Biochemist: What surface does the nanobody cover on our target, the DUF7683 domain-containing protein from Dyadobacter?

Target: MKIKRVIFVYDKTNEDLIDEILIDISIESLKSIFTPYEDDPNLIMSYDITEEQTSQLQLFKSIDFDFLNNIYQMECYQE

Starting nanobody: EVQLVESGGGVVQPGGSLRLSCVASRIKISRRSMAWYRQTPGNQRDWLATISGLGHAVYADSVKGRFTVSRDNAKNTVYLQMNSLRPEDTALYYCRDGRYGYWGQGTLVTVSS

A model of the two together, with the target as the first chain:
Amino acid sequence: MKIKRVIFVYDKTNEDLIDEILIDISIESLKSIFTPYEDDPNLIMSYDITEEQTSQLQLFKSIDFDFLNNIYQMECYQE
Amino acid sequence: EVQLVESGGGVVQPGGSLRLSCVASRIKISRRSMAWYRQTPGNQRDWLATISGLGHAVYADSVKGRFTVSRDNAKNTVYLQMNSLRPEDTALYYCRDGRYGYWGQGTLVTVSS
Repeated sequence: MKIKRVIFVYDKTNEDLIDEILIDISIESLKSIFTPYEDDPNLIMSYDITEEQTSQLQLFKSIDFDFLNNIYQMECYQE
Repeated sequence: EVQLVESGGGVVQPGGSLRLSCVASRIKISRRSMAWYRQTPGNQRDWLATISGLGHAVYADSVKGRFTVSRDNAKNTVYLQMNSLRPEDTALYYCRDGRYGYWGQGTLVTVSS
């Protein structure tokens, strides 16, 4: 299974997708940032990114989060 | 209260097709991943497919190429198109929301040889 991981950036007001940020972070590092849902050990589902995750994510990728205006979700898809 | 209701199950011959639906109420599925699982008696639920909020899909190897997940956010509905069905696909099929972990009641699919 080839999986690409990405942060989708949505405008909070109109819900448009306004950016996609490719992330190249190991599954083990992602598990230290996000707590997997019990039935999702490989982080296949959508995970909200809130202020709790930002300090850890920024160790791997410089991202200018704007939670006032945007919603951020970590997602994956198959290549 | 939040509800996910699966439908479209039934009895089909091997090689046949079915289309399952999962209608959500009291939760909007826009911008949320949704997933399909199945379960046989005495076993854990097996993950089959996940569809992202934008319609990007991920499949388990056992169903890739035969099953297609899709969504219609206006109808608050997720679908599972199942083609080339085999007797081993006989199971209770569930949908699950990817954020809060709500489950539906399941819809039974029987593939008779």

Structural biologist: It covers several strands and their neighboring loops, where hydrophobic and aromatic side chains lie among many acidic ones. All structures here are predicted, and every outcome is scored from them, not measured. Numbering is sequential along each chain and follows no antibody scheme.

Biochemist: Each step is compared with the best design so far, the incumbent. What comes of A57Y with V58R, in the binder's CDR2?

Structural biologist: The pair is predicted to be damaging. Both side chains grow and one gains a charge, but neither the start nor the variant has a reliable pose, so contacts cannot explain the result.

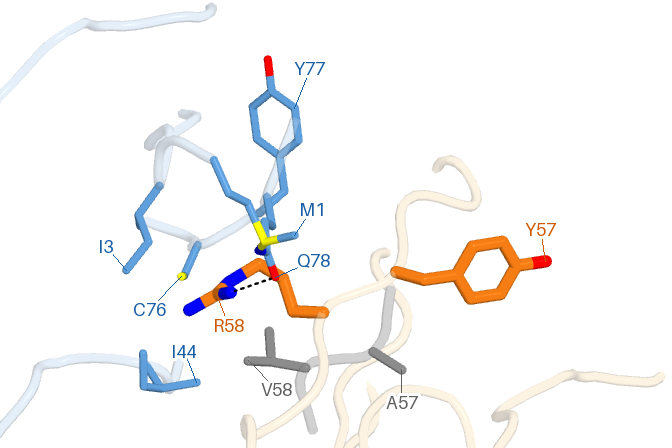
Binder mutations A57Y and V58R near target I3, I44 and Q78, with old side chains gray, new ones orange and target residues blue. In every panel, a dashed line is a polar contact in that particular model; the text counts only contacts that most of the models share.

Biochemist: And H56R, in the same loop?

Structural biologist: It is predicted to be tolerated. The longer, positive side chain leaves the binder's placement uncertain, and the start remains the incumbent.

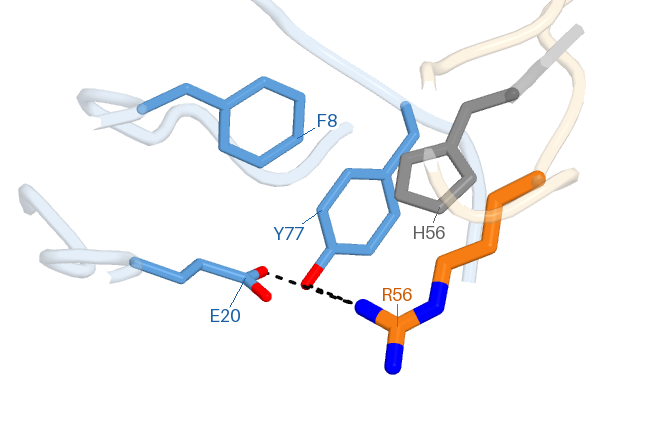
Binder mutation H56R beside target F8, E20 and Y77.

Biochemist: What does R31M do in CDR1?

Structural biologist: The score hardly moves. Methionine keeps a long side chain while removing the charge, but there is no dependable pose to interpret, and R31 stays.

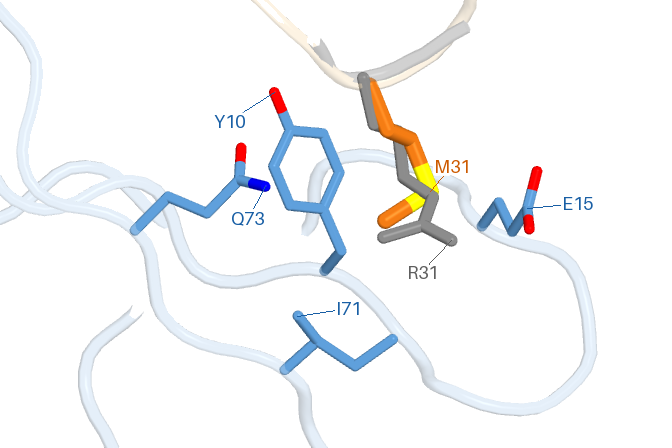
Binder mutation R31M with target Y10, E15, I71 and Q73.

Biochemist: How about H56Q in CDR2 together with R99Y in CDR3?

Structural biologist: That variant is inferior by the score and is dropped. Its position on the target is unresolved, and neither mutation can be singled out as the cause.

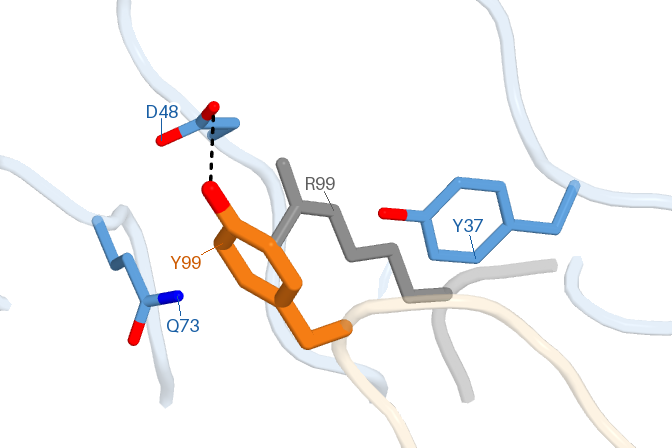
Binder mutation R99Y near target Y37, D48 and Q73.

Biochemist: What about L54M and Y59F, both in CDR2?

Structural biologist: Together they are predicted to be tolerated. One exchanges hydrophobic side chains and the other removes a hydroxyl. These conservative changes leave the pose unsettled and are not carried forward.

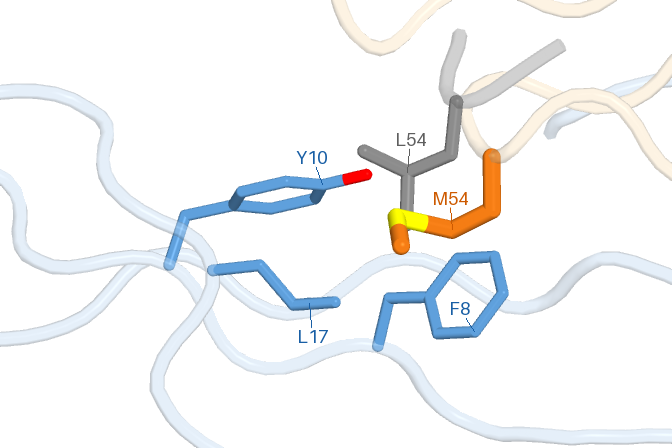
Binder mutation L54M beside target F8, Y10 and L17.

Biochemist: What happens with S30K in CDR1 and S52N in CDR2?

Structural biologist: This pair is predicted to be advantageous and gives a new incumbent. A credible pose now appears, with binder K30 grazing target E15 and binder N52 lightly touching target F8, S46, E75 and C76. Lysine plausibly suits the acidic loop, and asparagine offers a compact polar group against the strands. Those contacts are slight, though, and the credit cannot be divided between the mutations.

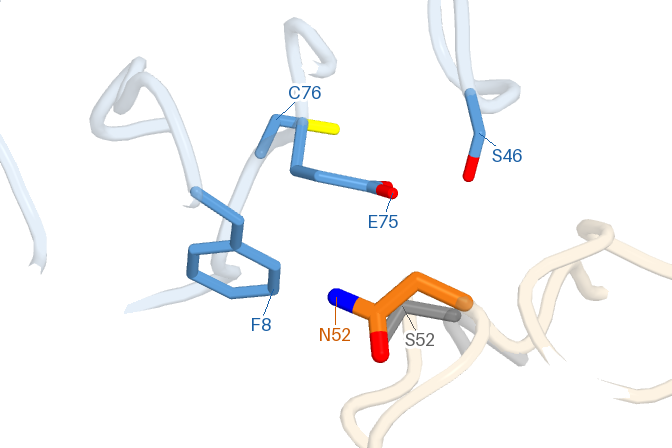
Binder mutation S52N among target F8, S46, E75 and C76.

Biochemist: On that background, how do K30Y in CDR1 and T50W in CDR2 fare?

Structural biologist: They are predicted to be severely damaging. In the incumbent, K30 brushes target E15 and T50 rests against target I44 and M45; the variant has no trustworthy pose. Tryptophan may be too large for that hydrophobic contact, or losing the charge beside the acidic loop may matter. Both mutations are discarded.

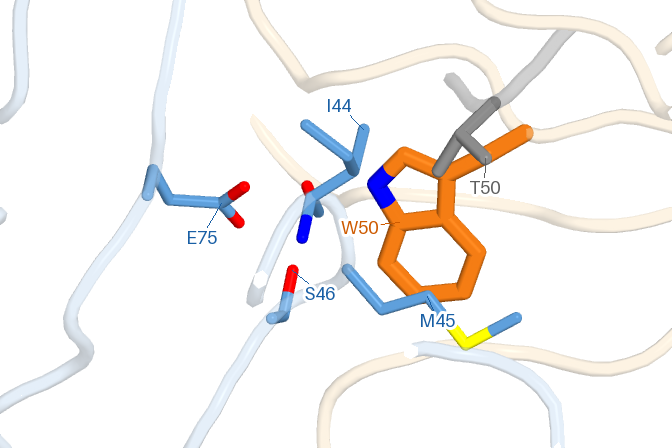
Binder mutation T50W with target I44, M45, S46 and E75.

Biochemist: And S33V in CDR1 combined with G53F in CDR2?

Structural biologist: By the score, that design is far inferior. Binder S33 lies against target M45 and hydrogen-bonds to the backbone of target S46, while binder G53 has no consistent partner. With the mutations, the pose becomes uncertain. Valine lacks serine's hydroxyl, and phenylalanine adds bulk and restricts the backbone, so either could be responsible.

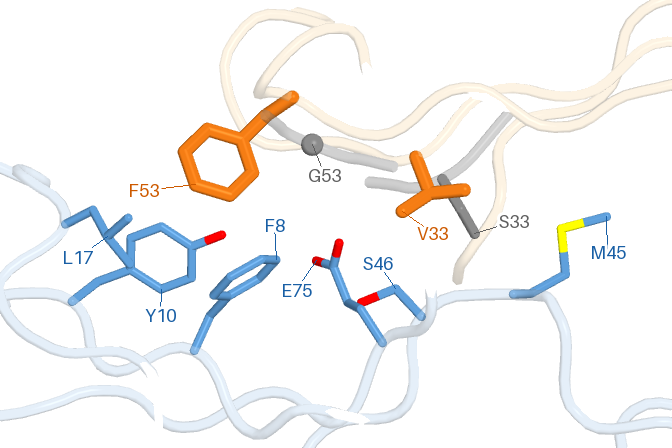
Binder mutations S33V and G53F near target F8, Y10, M45 and S46.

Biochemist: What is the result of N52R in CDR2 with G98F in CDR3?

Structural biologist: This step is also predicted to be very damaging, so the incumbent stands. Binder N52 makes light contact around target F8 and E75, and binder G98 skims target Y37, M45 and S46. With two much larger residues, the binder can no longer be placed reliably. Crowding is one possible reason, since a light contact need not mean there is spare room.

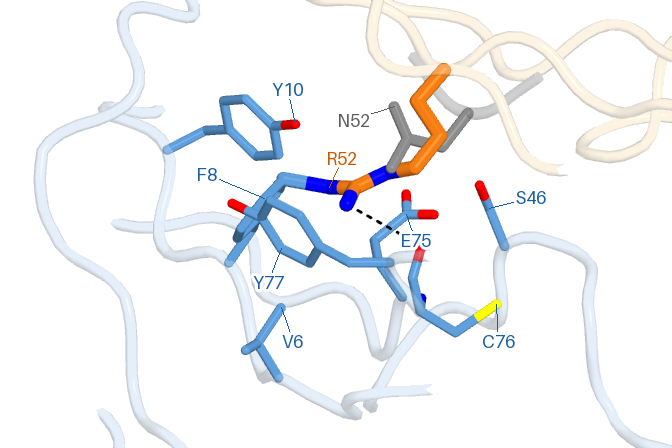
Binder mutation N52R amid target F8, S46, E75 and C76.

Biochemist: What about L54G alone, in CDR2?

Structural biologist: It is far superior by the score and joins the incumbent. Leucine packs against target F8 and L17, whereas glycine only grazes those two and target Y10. The gains come in CDR1: binder K30 now hydrogen-bonds to the backbone of target N14, and binder R31 meets target I71. I infer that removing the side chain, or freeing the backbone, lets the neighboring loop settle closer.

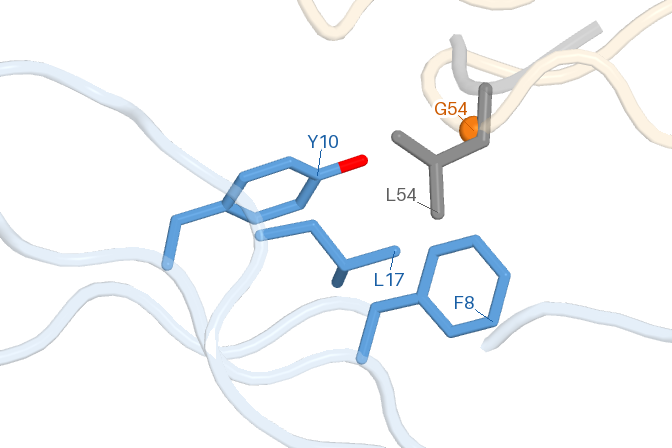
Binder mutation L54G beside target F8, Y10 and L17.

Biochemist: How does R99Y in CDR3 do as a single mutation?

Structural biologist: It is predicted to be tolerated, with no clear gain, so R99 remains. Arginine forms a salt bridge with target D48, while tyrosine lies against the same aspartate and hydrogen-bonds to it. In this background, one interaction seems to compensate for the other.

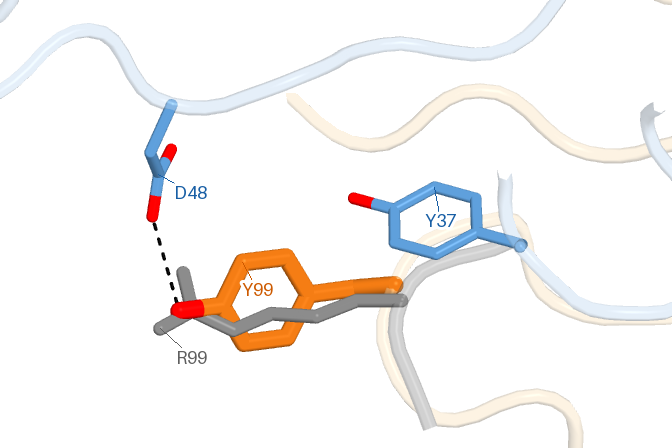
Binder mutation R99Y with target Y37 and D48.

Biochemist: And V58Y, in CDR2?

Structural biologist: That mutation is predicted to be strongly damaging and is rejected. Valine nestles among target I3, I44 and Q78. Tyrosine contacts target I44, C76 and Q78 and hydrogen-bonds to the I44 backbone. Binder W47 also gains packing with target I44, as does binder R99 with target Y37 and D48. However, binder T50 comes away from target I44 and M45, and binder H56 loses its hydrogen bond to target Y77. The larger ring probably shifts the binder, costing more than the new contacts repay.

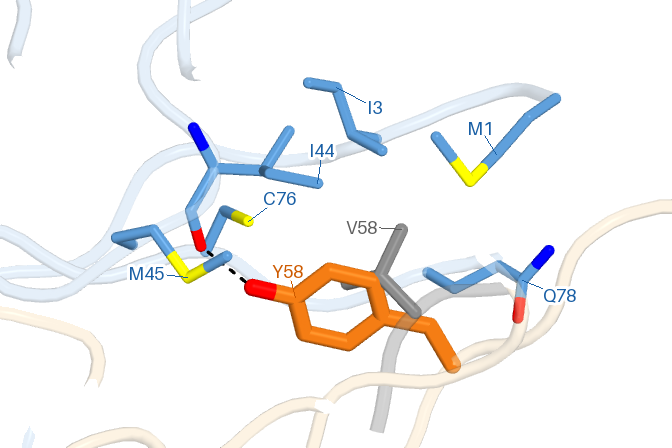
Binder mutation V58Y among target I3, I44, C76 and Q78.

Biochemist: What does G98N do in CDR3?

Structural biologist: It is predicted to be advantageous and is carried forward. Where glycine only skims target Y37 and M45, asparagine packs against both and hydrogen-bonds to the backbone of target E38. Binder R96 trades its packing with target M45 for a salt bridge to target E38, while binder A35 now meets that methionine. Binder R31 adds a hydrogen bond to target Q73. A modest polar side chain appears to fill the space while satisfying a backbone group.

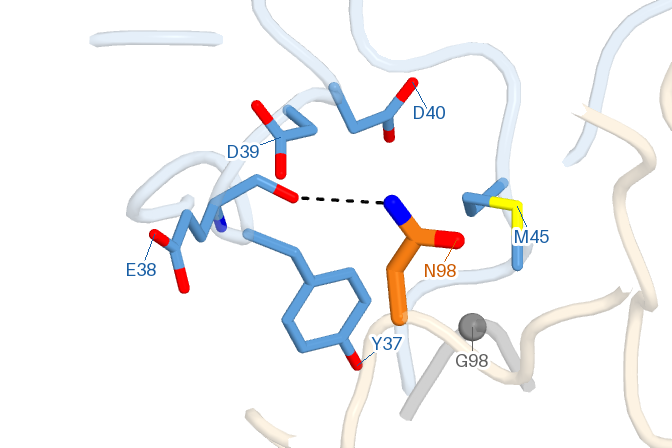
Binder mutation G98N near target Y37, E38, D39 and M45.

Biochemist: With N98 next door, what comes of R99Y?

Structural biologist: Now it is inferior by the score, and arginine stays. Here R99 leans on target Y37, whereas tyrosine hydrogen-bonds to target D48. Binder N52 gains a hydrogen bond to the backbone of target C76, but binder A35 leaves target M45, and target E38 loses both its salt bridge with binder R96 and its hydrogen bond with binder N98. The tyrosine seems to undo much of what G98N brings, which could explain why it is tolerated only in the earlier background.

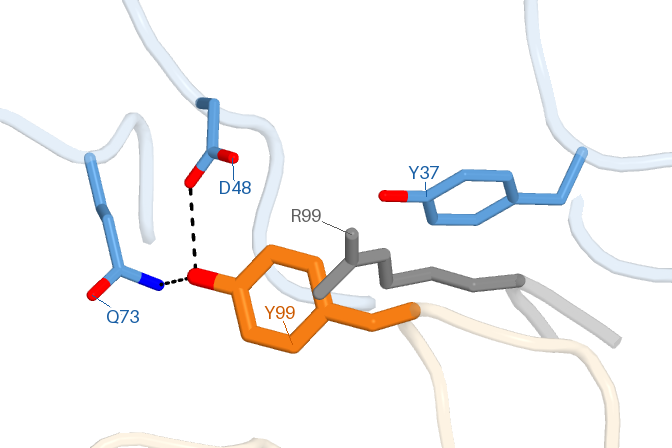
Binder mutation R99Y alongside target Y37, D48 and Q73.

Biochemist: How about A57P in CDR2?

Structural biologist: Proline is predicted to be tolerated, and the incumbent is unchanged. Either residue just brushes target Q78, suggesting that this position contributes little directly and can accept a more constrained backbone.

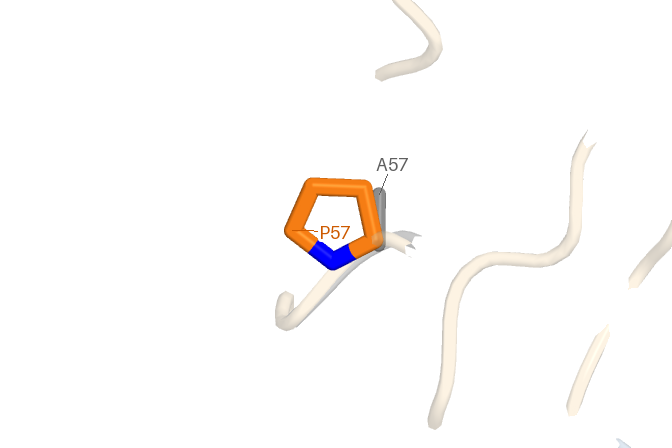
Binder mutation A57P, with no target residue close enough to be drawn.

Biochemist: And R32H with S33A, in CDR1?

Structural biologist: The result is far inferior by the score. Neither arginine nor histidine at binder position 32 keeps a steady contact. Binder S33 packs against target M45 and S46 and hydrogen-bonds to both the backbone and side chain of S46; alanine retains only the packing with S46. Binder A35 also leaves target M45. The binder's framework Y37 exchanges its packing and backbone hydrogen bond with target D39 for a bond to that side chain, and binder N52 gains one to the backbone of target C76. The missing serine hydroxyl is a likely cause, though R32H could contribute by altering the loop.

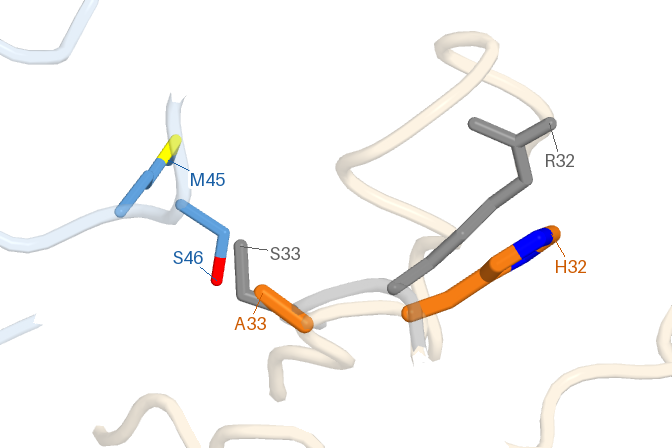
Binder mutations R32H and S33A beside target M45 and S46.

Biochemist: Which design is best overall?

Structural biologist: The one carrying S30K, S52N, L54G and G98N. It is far superior to the start by the score, and its interface is predicted with confidence.

Final nanobody: EVQLVESGGGVVQPGGSLRLSCVASRIKIKRRSMAWYRQTPGNQRDWLATINGGGHAVYADSVKGRFTVSRDNAKNTVYLQMNSLRPEDTALYYCRDNRYGYWGQGTLVTVSS

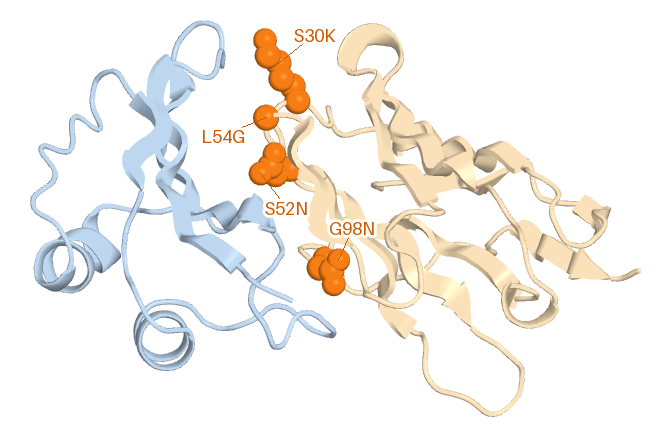
The whole final complex, with the target pale blue, the binder pale orange and side chains that differ from the start as orange spheres.

Biochemist: So what does this target want from a binder?

Structural biologist: The predictions favor compact side chains over target I44, M45 and S46: a hydrogen-bonding serine at binder 33, with A35, T50 and V58 supplying close packing. Small amides suit binder 52, against target F8, and binder 98, against target Y37, M45 and the E38 backbone. At binder 54, glycine is preferred to leucine.

For the acidic loops, they favor positive partners. Binder K30 pairs with target D16, binder R31 with target E15, and binder R96 with target E38 and D39. Further support comes from binder H56 on target Y77, the binder's Y59 backbone and K64 on target Q78, and framework Y37 and W47 on target D39 and M1, respectively.

The predictions argue against tyrosine at binder 58, and at 99 once N98 is present. They also discourage replacing binder S33 or adding large side chains at 50, 52, 53 and 98, although that evidence comes entirely from paired mutations.